# Redesigning a nanobody against a DUF1801 protein

The target is a DUF1801 domain-containing protein from Cutibacterium avidum.

Target sequence: MSDLLNETLRTHPNLVLVWKWNMPMLTDHGSFIASWSASAKHLALAFEAATLDAFTERIIDEGYTRSKKMWQVRWDQPVPWPLIDDMLGHAIEAKKDCTTFWAR

Starting nanobody, numbered sequentially along the chain: EVKLVESGGGLVQPGGSLRLSCAASGSTDILFIMGWYRQTPGKQRDLVADIAYGGYTYYGDSVKGRFTISRDNTKNTVYLQMNSLKPEDTAVYYCYGVTDYFRSYWGQGTQVTVSS

This is the structural model for those sequences.
Amino acid sequence: MSDLLNETLRTHPNLVLVWKWNMPMLTDHGSFIASWSASAKHLALAFEAATLDAFTERIIDEGYTRSKKMWQVRWDQPVPWPLIDDMLGHAIEAKKDCTTFWAR
Amino acid sequence: EVKLVESGGGLVQPGGSLRLSCAASGSTDILFIMGWYRQTPGKQRDLVADIAYGGYTYYGDSVKGRFTISRDNTKNTVYLQMNSLKPEDTAVYYCYGVTDYFRSYWGQGTQVTVSS
Repeated sequence: MSDLLNETLRTHPNLVLVWKWNMPMLTDHGSFIASWSASAKHLALAFEAATLDAFTERIIDEGYTRSKKMWQVRWDQPVPWPLIDDMLGHAIEAKKDCTTFWAR
Repeated sequence: EVKLVESGGGLVQPGGSLRLSCAASGSTDILFIMGWYRQTPGKQRDLVADIAYGGYTYYGDSVKGRFTISRDNTKNTVYLQMNSLKPEDTAVYYCYGVTDYFRSYWGQGTQVTVSS
């Protein structure tokens, strides 16, 4: 978990980690971008729906799973950093003028 | 599709109190977060307070100690108790909710006016 978070912040240094509602959240200008989570079966990176919808075909084509709320990587799969970086970049651009924590 | 309907706004004198309510209806989705932003003309929306399904709360600095947020999960309703109101609390107050899959919904807003 911490290695994944550190790599994300290395490649996207303007993201700020905040703790809200007992969860670690990556923000840009005070607006939500993504959150890492882990379970027994997979690693998840949660985005808002608009970002997940924009990348659903690519997530599936690259052999990963999308649930209703998150993109999922099983622990026996490689972490697809190019996909992660593209999704983060998309969310950052989409929310660059957003002044609320959640999308309006 | 979730719909959010605010109530409880109005005119109140400084030092007074109001209680806002916001009821969610429509989908059966769980609202992970419910809360309030406020907006004055010509300014951006500011966080007032929000509350997670599990009870974690957050307050904007300007309202801490004066406002209390709570929710009734059985009614899908969030409440904002506003005490010791000041003229600078005058704003349109917007209810918002976020599902556990991070889709946000916003109400139409209710006016609160604090004036002599």

All structures and binding effects here are computational predictions, not laboratory measurements.

## Round 1: p.Ile33Leu/p.Phe102Lys

This pair is predicted to impair binding, so the starting design remains the incumbent. Binder Ile33, in CDR1, rests on target Trp21, while binder Phe102, in CDR3, lies among target Phe32, Ala46, Phe47, Glu48 and Trp102. The variant cannot be placed reliably. A charged lysine seems a poor match for such aromatic surroundings, though Leu33 may contribute.

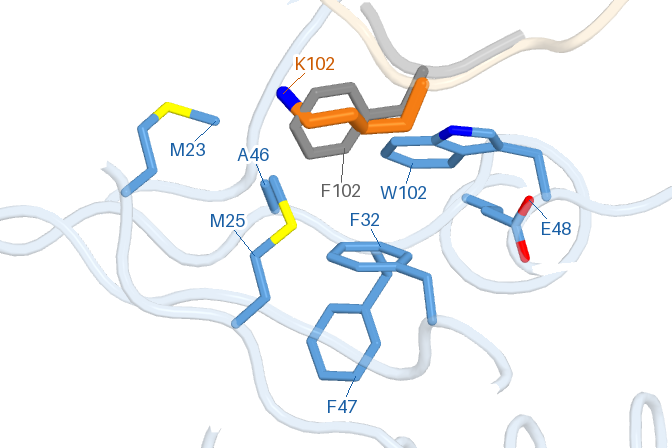
The p.Phe102Lys site near target Phe32, Phe47 and Trp102, with the old side chain gray, the new one orange and target residues blue. Each close-up shows one of several predicted models, with close polar atoms joined by dashes; the text counts only contacts that most of the models share.

## Round 2: p.Asp50Leu/p.Tyr101Lys

These substitutions are predicted to diminish binding sharply and are dropped. Binder Asp50, in CDR2, hydrogen-bonds to target Trp21, and binder Tyr101, in CDR3, leans against target Lys68 and Lys69. No dependable pose emerges. Leucine's side chain cannot hydrogen-bond and lysine adds positive charge beside lysines, but neither effect is isolated.

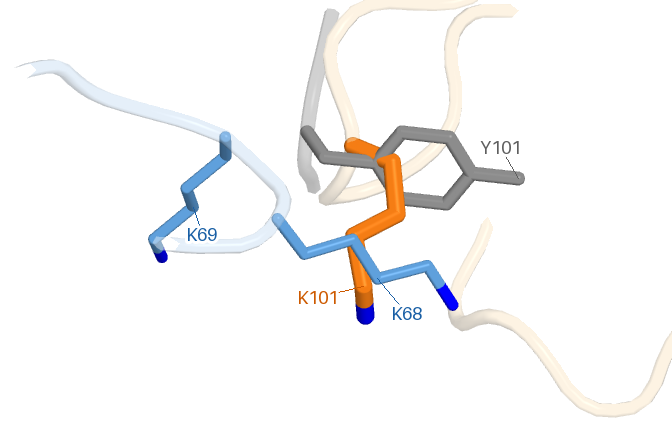
The p.Tyr101Lys site beside target Lys68 and Lys69, with the variant overlaid on the earlier pose.

## Round 3: p.Tyr56Glu/p.Tyr101Arg

The combination is predicted to improve binding and becomes the incumbent. In CDR2, binder Glu56 keeps tyrosine's contact with target Trp21 but loses Asn22. Binder Arg101 holds on to target Lys68, leaves Lys69 and sits near the like-charged Arg66, while binder Asp50 lets go of target Trp21.

None of that obviously helps. The gain may come from binder Phe102, which now touches target Lys69 and forms a backbone-to-backbone hydrogen bond with target Ala49. Positive charge at binder position 101 is evidently tolerable.

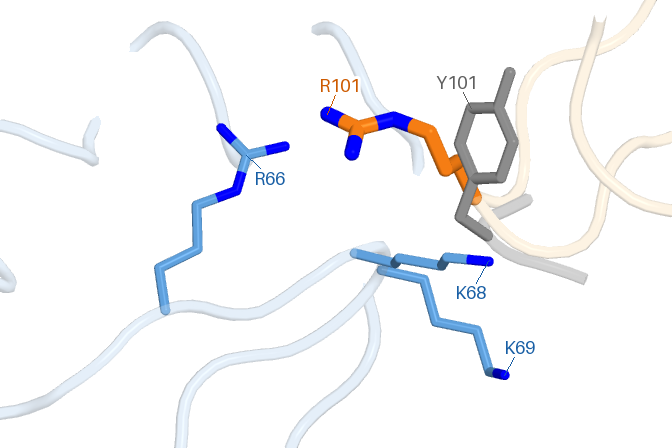
The p.Tyr101Arg site with target Arg66, Lys68 and Lys69.

## Round 4: p.Leu31Trp/p.Tyr96Ile

Together these are predicted to boost binding, and both are carried forward. Binder position 31, in CDR1, has no persistent target contact as leucine or tryptophan. In CDR3, binder Ile96 meets target Trp102 as tyrosine did, and binder Asp100 gains contact with target Lys68. The smaller, branched isoleucine may let the loop settle better, but the contacts do not say which substitution helps.

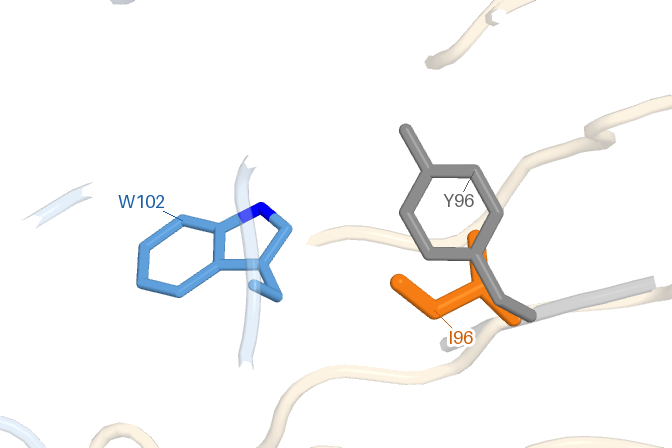
The p.Tyr96Ile site next to target Trp102.

## Round 5: p.Asp100Tyr/p.Phe102Thr

Modelling predicts that this pair severely impairs binding, and the incumbent stays. Binder Asp100 forms a salt bridge with target Lys68, which neutral tyrosine cannot reproduce. Threonine is much smaller and more polar than binder Phe102, whose ring reaches target Phe32, Phe47 and Trp102. The variant's position is uncertain, plausibly because it sacrifices both charge pairing and hydrophobic burial.

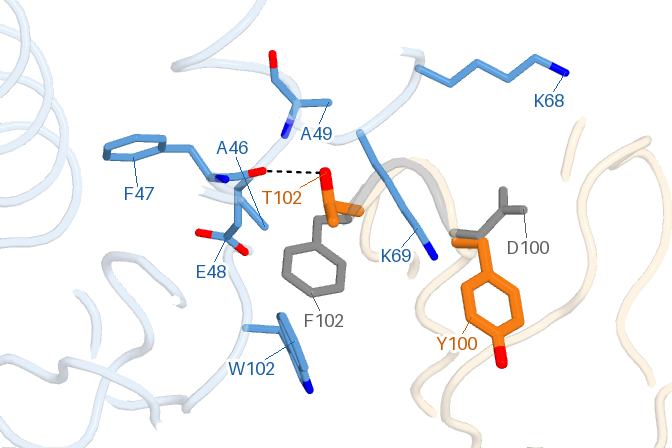
The p.Asp100Tyr/p.Phe102Thr sites with target Phe47, Lys68, Lys69 and Trp102.

## Round 6: p.Phe32Tyr/p.Ala52Ile

The variant is predicted to diminish binding and is set aside. Binder Phe32, in CDR1, nestles against target Trp21, Met23 and Trp102, whereas tyrosine only grazes Met23. Its hydroxyl may be hard to accommodate in that nonpolar patch.

In CDR2, binder Ile52 engages target Trp21 more fully than alanine did. Binder Ile33 also gains target Trp102 and binder Asp50 pairs with target Lys20, but framework Tyr37 loses target Thr100.

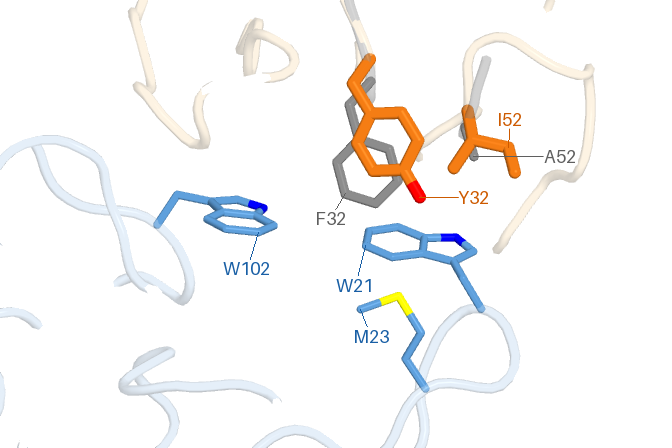
The p.Phe32Tyr/p.Ala52Ile sites with target Trp21, Met23 and Trp102.

## Round 7: p.Phe32Gly/p.Ile96Tyr/p.Phe102Asn

This trio is predicted to impair binding greatly and is rejected. Binder Phe32, Ile96 and Phe102 all touch target Trp102 in the incumbent. Glycine removes one ring, polar asparagine replaces the other, and position 96 returns to tyrosine. The model finds no convincing placement, probably because so much hydrophobic surface disappears.

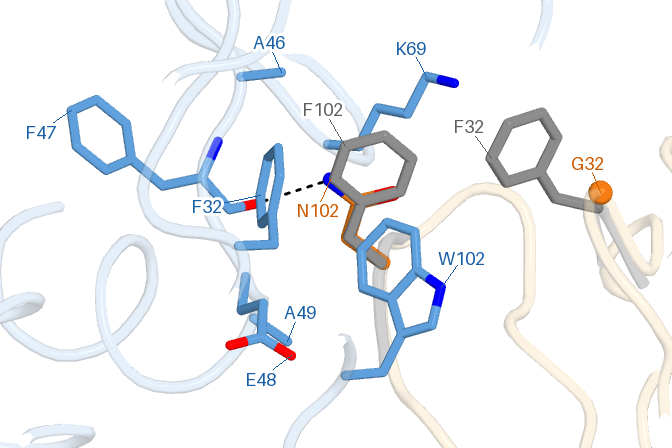
The p.Phe32Gly/p.Phe102Asn sites with target Phe32, Phe47 and Trp102.

## Round 8: p.Phe32Val/p.Phe102Gln

These changes are predicted to diminish binding steeply, leaving the incumbent in place. Valine is nonpolar but lacks the reach of binder Phe32, which spans target Trp21, Met23 and Trp102. Glutamine brings a polar amide to binder Phe102's aromatic neighborhood. The pose is unresolved, so either mismatch, or both, could be responsible.

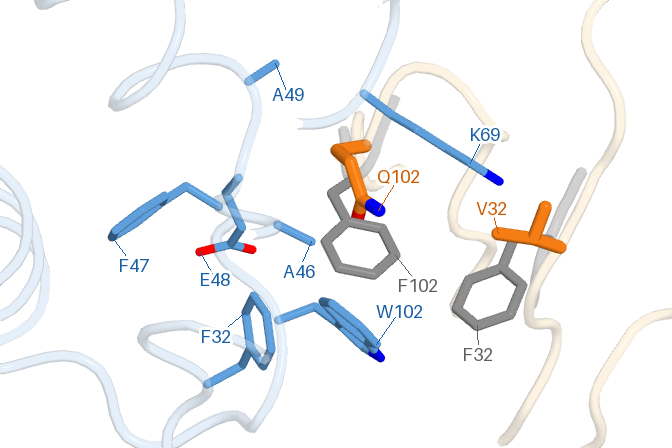
The p.Phe32Val/p.Phe102Gln sites with target Phe32, Ala46, Phe47 and Trp102.

## Round 9: p.Phe32Ile/p.Arg101Trp/p.Phe102Ile

The set is predicted to impair binding heavily and is not kept. Binder Ile32 makes no lasting target contact. Binder Ile102 retains the backbone bond to target Ala49 and touches Glu48, Lys69 and Trp102, but loses target Phe32, Ala46 and Phe47.

Binder Trp101 lies against target Arg66 and Lys68 without arginine's like charge, and binder Arg103 gains a salt bridge to target Asp53. Even so, hydrophobicity alone seems unable to replace the two flat rings.

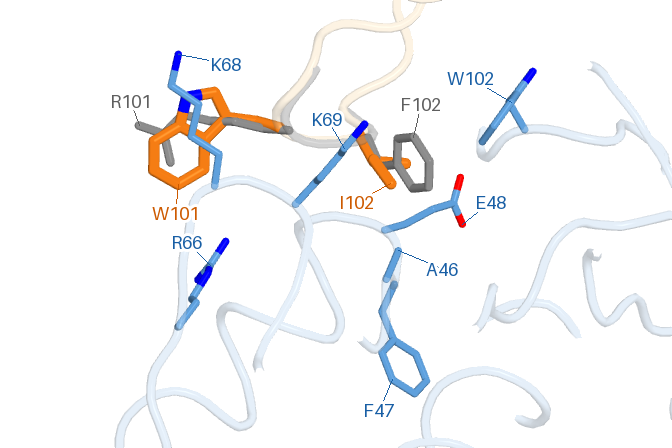
The p.Arg101Trp/p.Phe102Ile sites with target Phe47, Arg66, Lys68 and Trp102.

## Round 10: p.Ile33Val/p.Arg101Tyr/p.Phe102Leu

Taken together, these are predicted to diminish binding, and the incumbent holds. Binder Val33 still meets target Trp21, and binder Tyr101 still meets target Lys68. Binder Leu102 preserves most of phenylalanine's contacts, exchanging target Ala46 for Glu48, while binder Phe32 loses target Met23.

Salt bridges appear from binder Asp50 to target Lys20 and binder Arg103 to target Asp53, but apparently do not offset the altered packing.

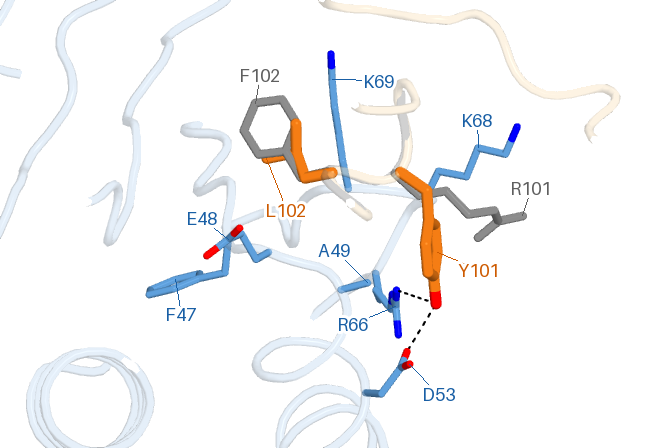
The p.Arg101Tyr/p.Phe102Leu sites with target Phe47, Asp53, Arg66 and Lys68.

## Round 11: p.Ile96Tyr/p.Arg101Tyr/p.Phe102Leu

This combination is predicted to impair binding and is discarded. Binder Tyr96 touches target Trp102 as isoleucine does. Binder Tyr101 and Leu102 repeat their previous contacts, including the loss of target Ala46. That shared pair is the natural suspect, although it is never tested alone. Removing the like charge near target Arg66 is not enough to produce a gain.

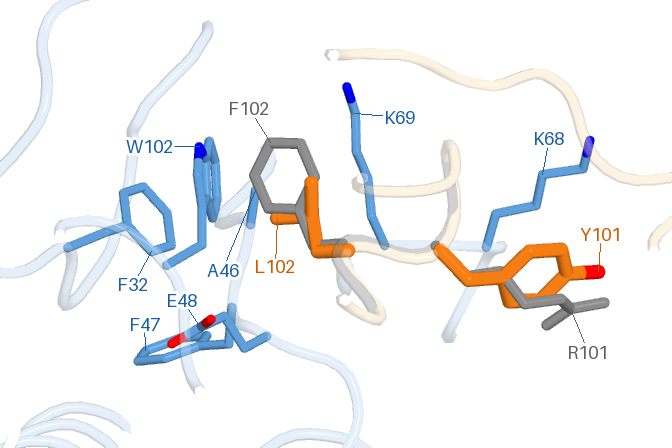
The p.Arg101Tyr/p.Phe102Leu sites with target Phe32, Ala46, Phe47 and Lys68.

## Round 12: p.Phe32Leu/p.Ile33Phe/p.Ile96Leu

The calculation predicts that these substitutions diminish binding, so none is adopted. Binder Leu32 gives up target Trp21, Met23 and Trp102 and merely brushes Lys69. Binder Phe33 keeps target Trp21 and adds Trp102, which binder Leu96 continues to touch. Moving the CDR1 ring one position along does not seem to replace its original fit.

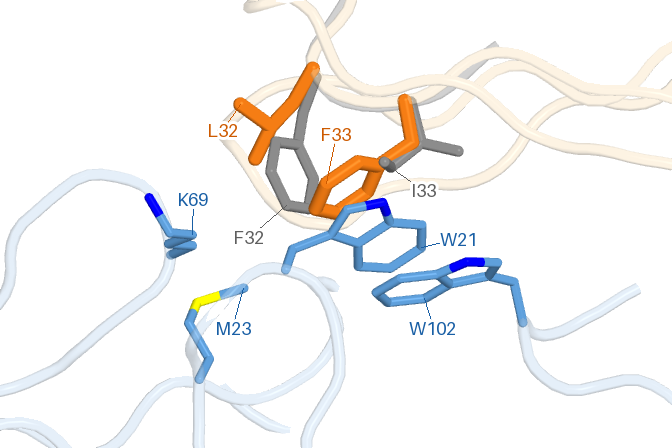
The p.Phe32Leu/p.Ile33Phe sites with target Trp21, Met23, Lys69 and Trp102.

## Round 13: p.Ile33Val/p.Glu56Ile/p.Ser104Pro

These three are predicted to improve binding, giving a new incumbent. Binder Val33 and Ile56 both maintain contact with target Trp21, and isoleucine should suit an indole ring better than charged glutamate does.

In CDR3, binder Ser104 hydrogen-bonded to the backbone of target Ala103. Proline instead rests against target Trp102 and Ala103, and may also stiffen the loop. Credit belongs to the set, especially as Val33 also appeared in an unfavorable combination.

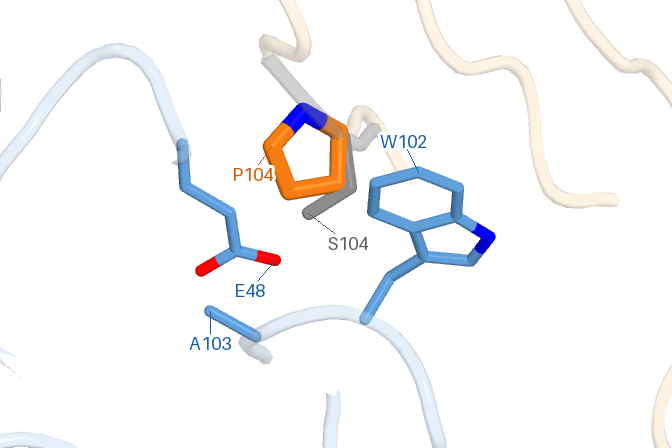
The p.Ser104Pro site with target Glu48, Trp102 and Ala103.

## Round 14: p.Asp29Asn/p.Tyr58Phe/p.Val98Pro

This variant is predicted to diminish binding drastically and is abandoned. In CDR1, asparagine removes the charge behind binder Asp29's salt bridge to target Lys68. In CDR2, phenylalanine lacks binder Tyr58's hydroxyl, the likely donor to the backbone of target Trp21. Proline could distort CDR3 where binder Val98 meets target Trp102. Without a trustworthy pose, these explanations cannot be separated.

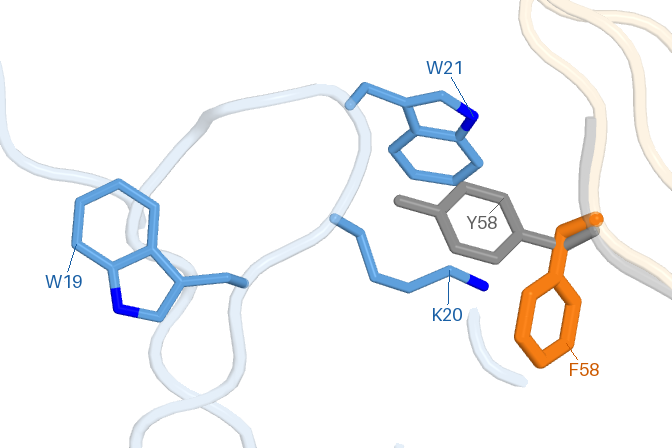
The p.Tyr58Phe site near target Trp19, Lys20 and Trp21, with the variant overlaid on the earlier pose.

## Round 15: p.Ala52Leu/p.Arg103Trp

The pair is predicted to impair binding substantially, and the incumbent stands. Binder Leu52 touches target Trp21 as alanine did, and binder Trp103 extends arginine's contact with target Ala49 to Ala50.

Despite gains elsewhere, binder Tyr58 loses its packing and hydrogen bond with target Trp21, and binder Phe102 loses target Ala46. Extra bulk at position 52 may crowd this region, consistent with the Ile52 variant's decline.

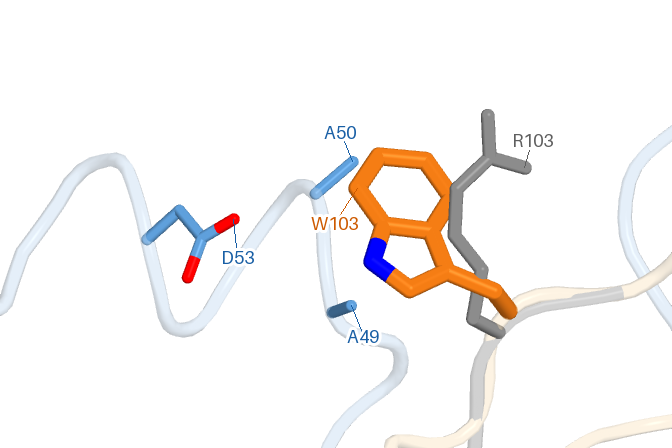
The p.Arg103Trp site with target Ala49, Ala50 and Asp53.

## Round 16: p.Tyr58Ala/p.Arg101Ile

These substitutions are predicted to diminish binding and go no further. Binder Ala58 loses tyrosine's contacts with target Lys20 and Trp21, including the hydrogen bond. Binder Ile101 still touches target Lys68, but neighboring binder Asp100 loses its salt bridge to that lysine. Both losses plausibly matter.

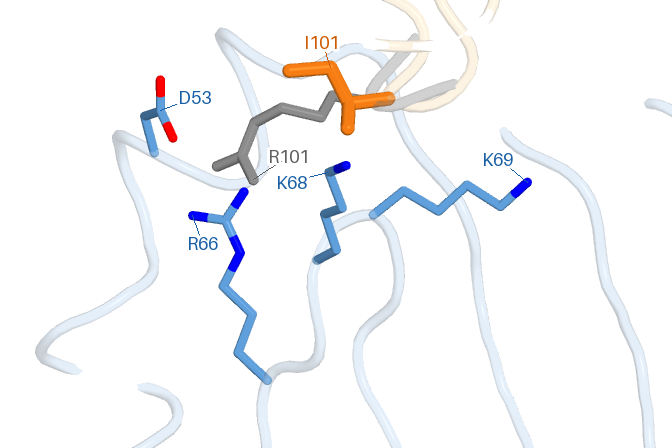
The p.Arg101Ile site with target Asp53, Arg66, Lys68 and Lys69.

## Round 17: p.Arg101Ile/p.Phe102Met

This pairing is predicted to impair binding markedly and is passed over. Binder Ile101 touches target Lys68 and Lys69, and binder Asp100's salt bridge again disappears, suggesting that isoleucine disturbs its neighbor. Binder Met102 keeps target Phe47, Trp102 and the Ala49 backbone bond and adds Glu48, but loses target Met25, Phe32, Ala46 and Lys69. A flexible chain appears to fill this pocket less well than a ring.

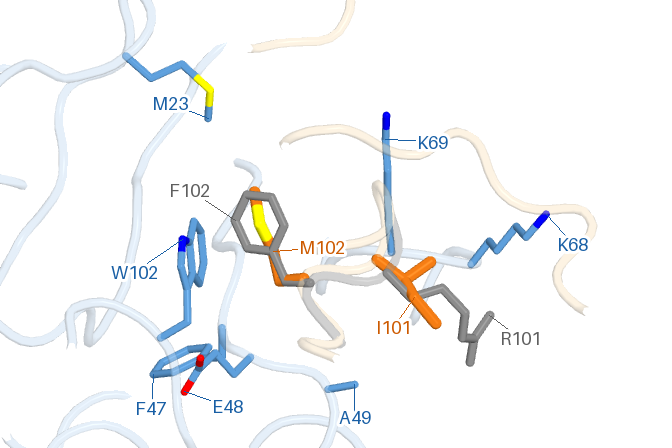
The p.Arg101Ile/p.Phe102Met sites with target Phe47, Ala49, Lys68 and Trp102.

## Round 18: p.Asp29Glu/p.Asp50Tyr/p.Phe102Leu

The combination is predicted to diminish binding strongly, so the incumbent is retained. Binder Glu29 keeps its charge yet loses the salt bridge to target Lys68, hinting that length matters. Binder Tyr50 trades a salt bridge with target Lys20 for contact with Trp21 and Trp102. Binder Leu102 loses target Met25 and Ala46. A new salt bridge from binder Arg101 to target Asp53 does not rescue the variant.

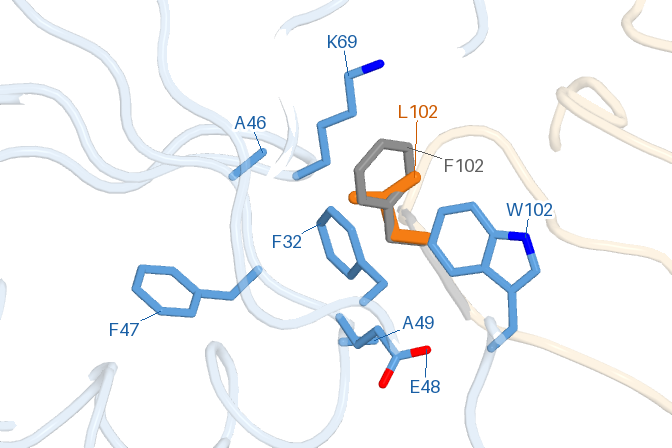
The p.Phe102Leu site with target Phe32, Ala46, Phe47 and Trp102.

## The resulting design

The best design comes from round 13 and differs from the start by p.Leu31Trp/p.Ile33Val/p.Tyr56Ile/p.Tyr96Ile/p.Tyr101Arg/p.Ser104Pro. It is predicted to improve binding greatly over the starting nanobody, with moderate confidence in the modelled interface.

Final sequence: EVKLVESGGGLVQPGGSLRLSCAASGSTDIWFVMGWYRQTPGKQRDLVADIAYGGITYYGDSVKGRFTISRDNTKNTVYLQMNSLKPEDTAVYYCIGVTDRFRPYWGQGTQVTVSS

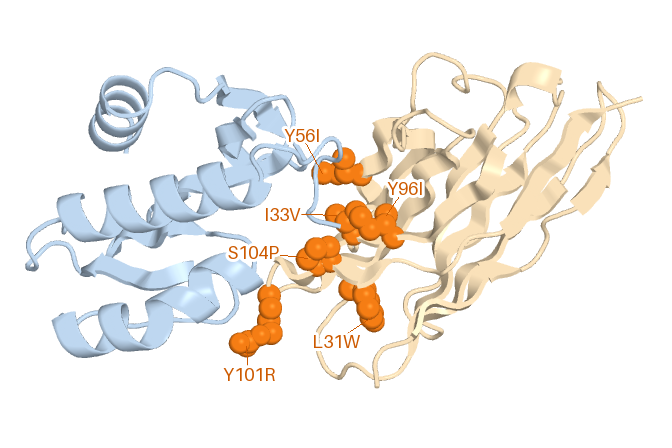
The whole final complex, with the target pale blue, the binder pale orange and side chains that differ from the start as orange spheres.

## What this target wants from a binder

The predictions favor phenylalanine at binder positions 32 and 102. The first bridges target Trp21, Met23 and Trp102, and the second fills the pocket around target Met25, Phe32, Ala46 and Phe47. Every variant replacing either fares worse, though always alongside other substitutions.

Around these rings, the models favor compact nonpolar side chains: binder Val33, Ala52 and Ile56 against target Trp21, and binder Ile96, Val98 and Pro104 against target Trp102. Framework Tyr37, Gln44, Arg45 and Trp106 extend the interface along the target's C-terminal loop.

The favored polar contacts are binder Asp29 and Asp100 with target Lys68, binder Asp50 with target Lys20, and binder Tyr58 with the backbone of target Trp21. Binder Arg101 is accommodated despite nearby target Arg66.

The predictions argue against polar or aliphatic replacements for the two phenylalanines, extra bulk at binder position 52, and sacrificing these aspartates or Tyr58 for new contacts elsewhere.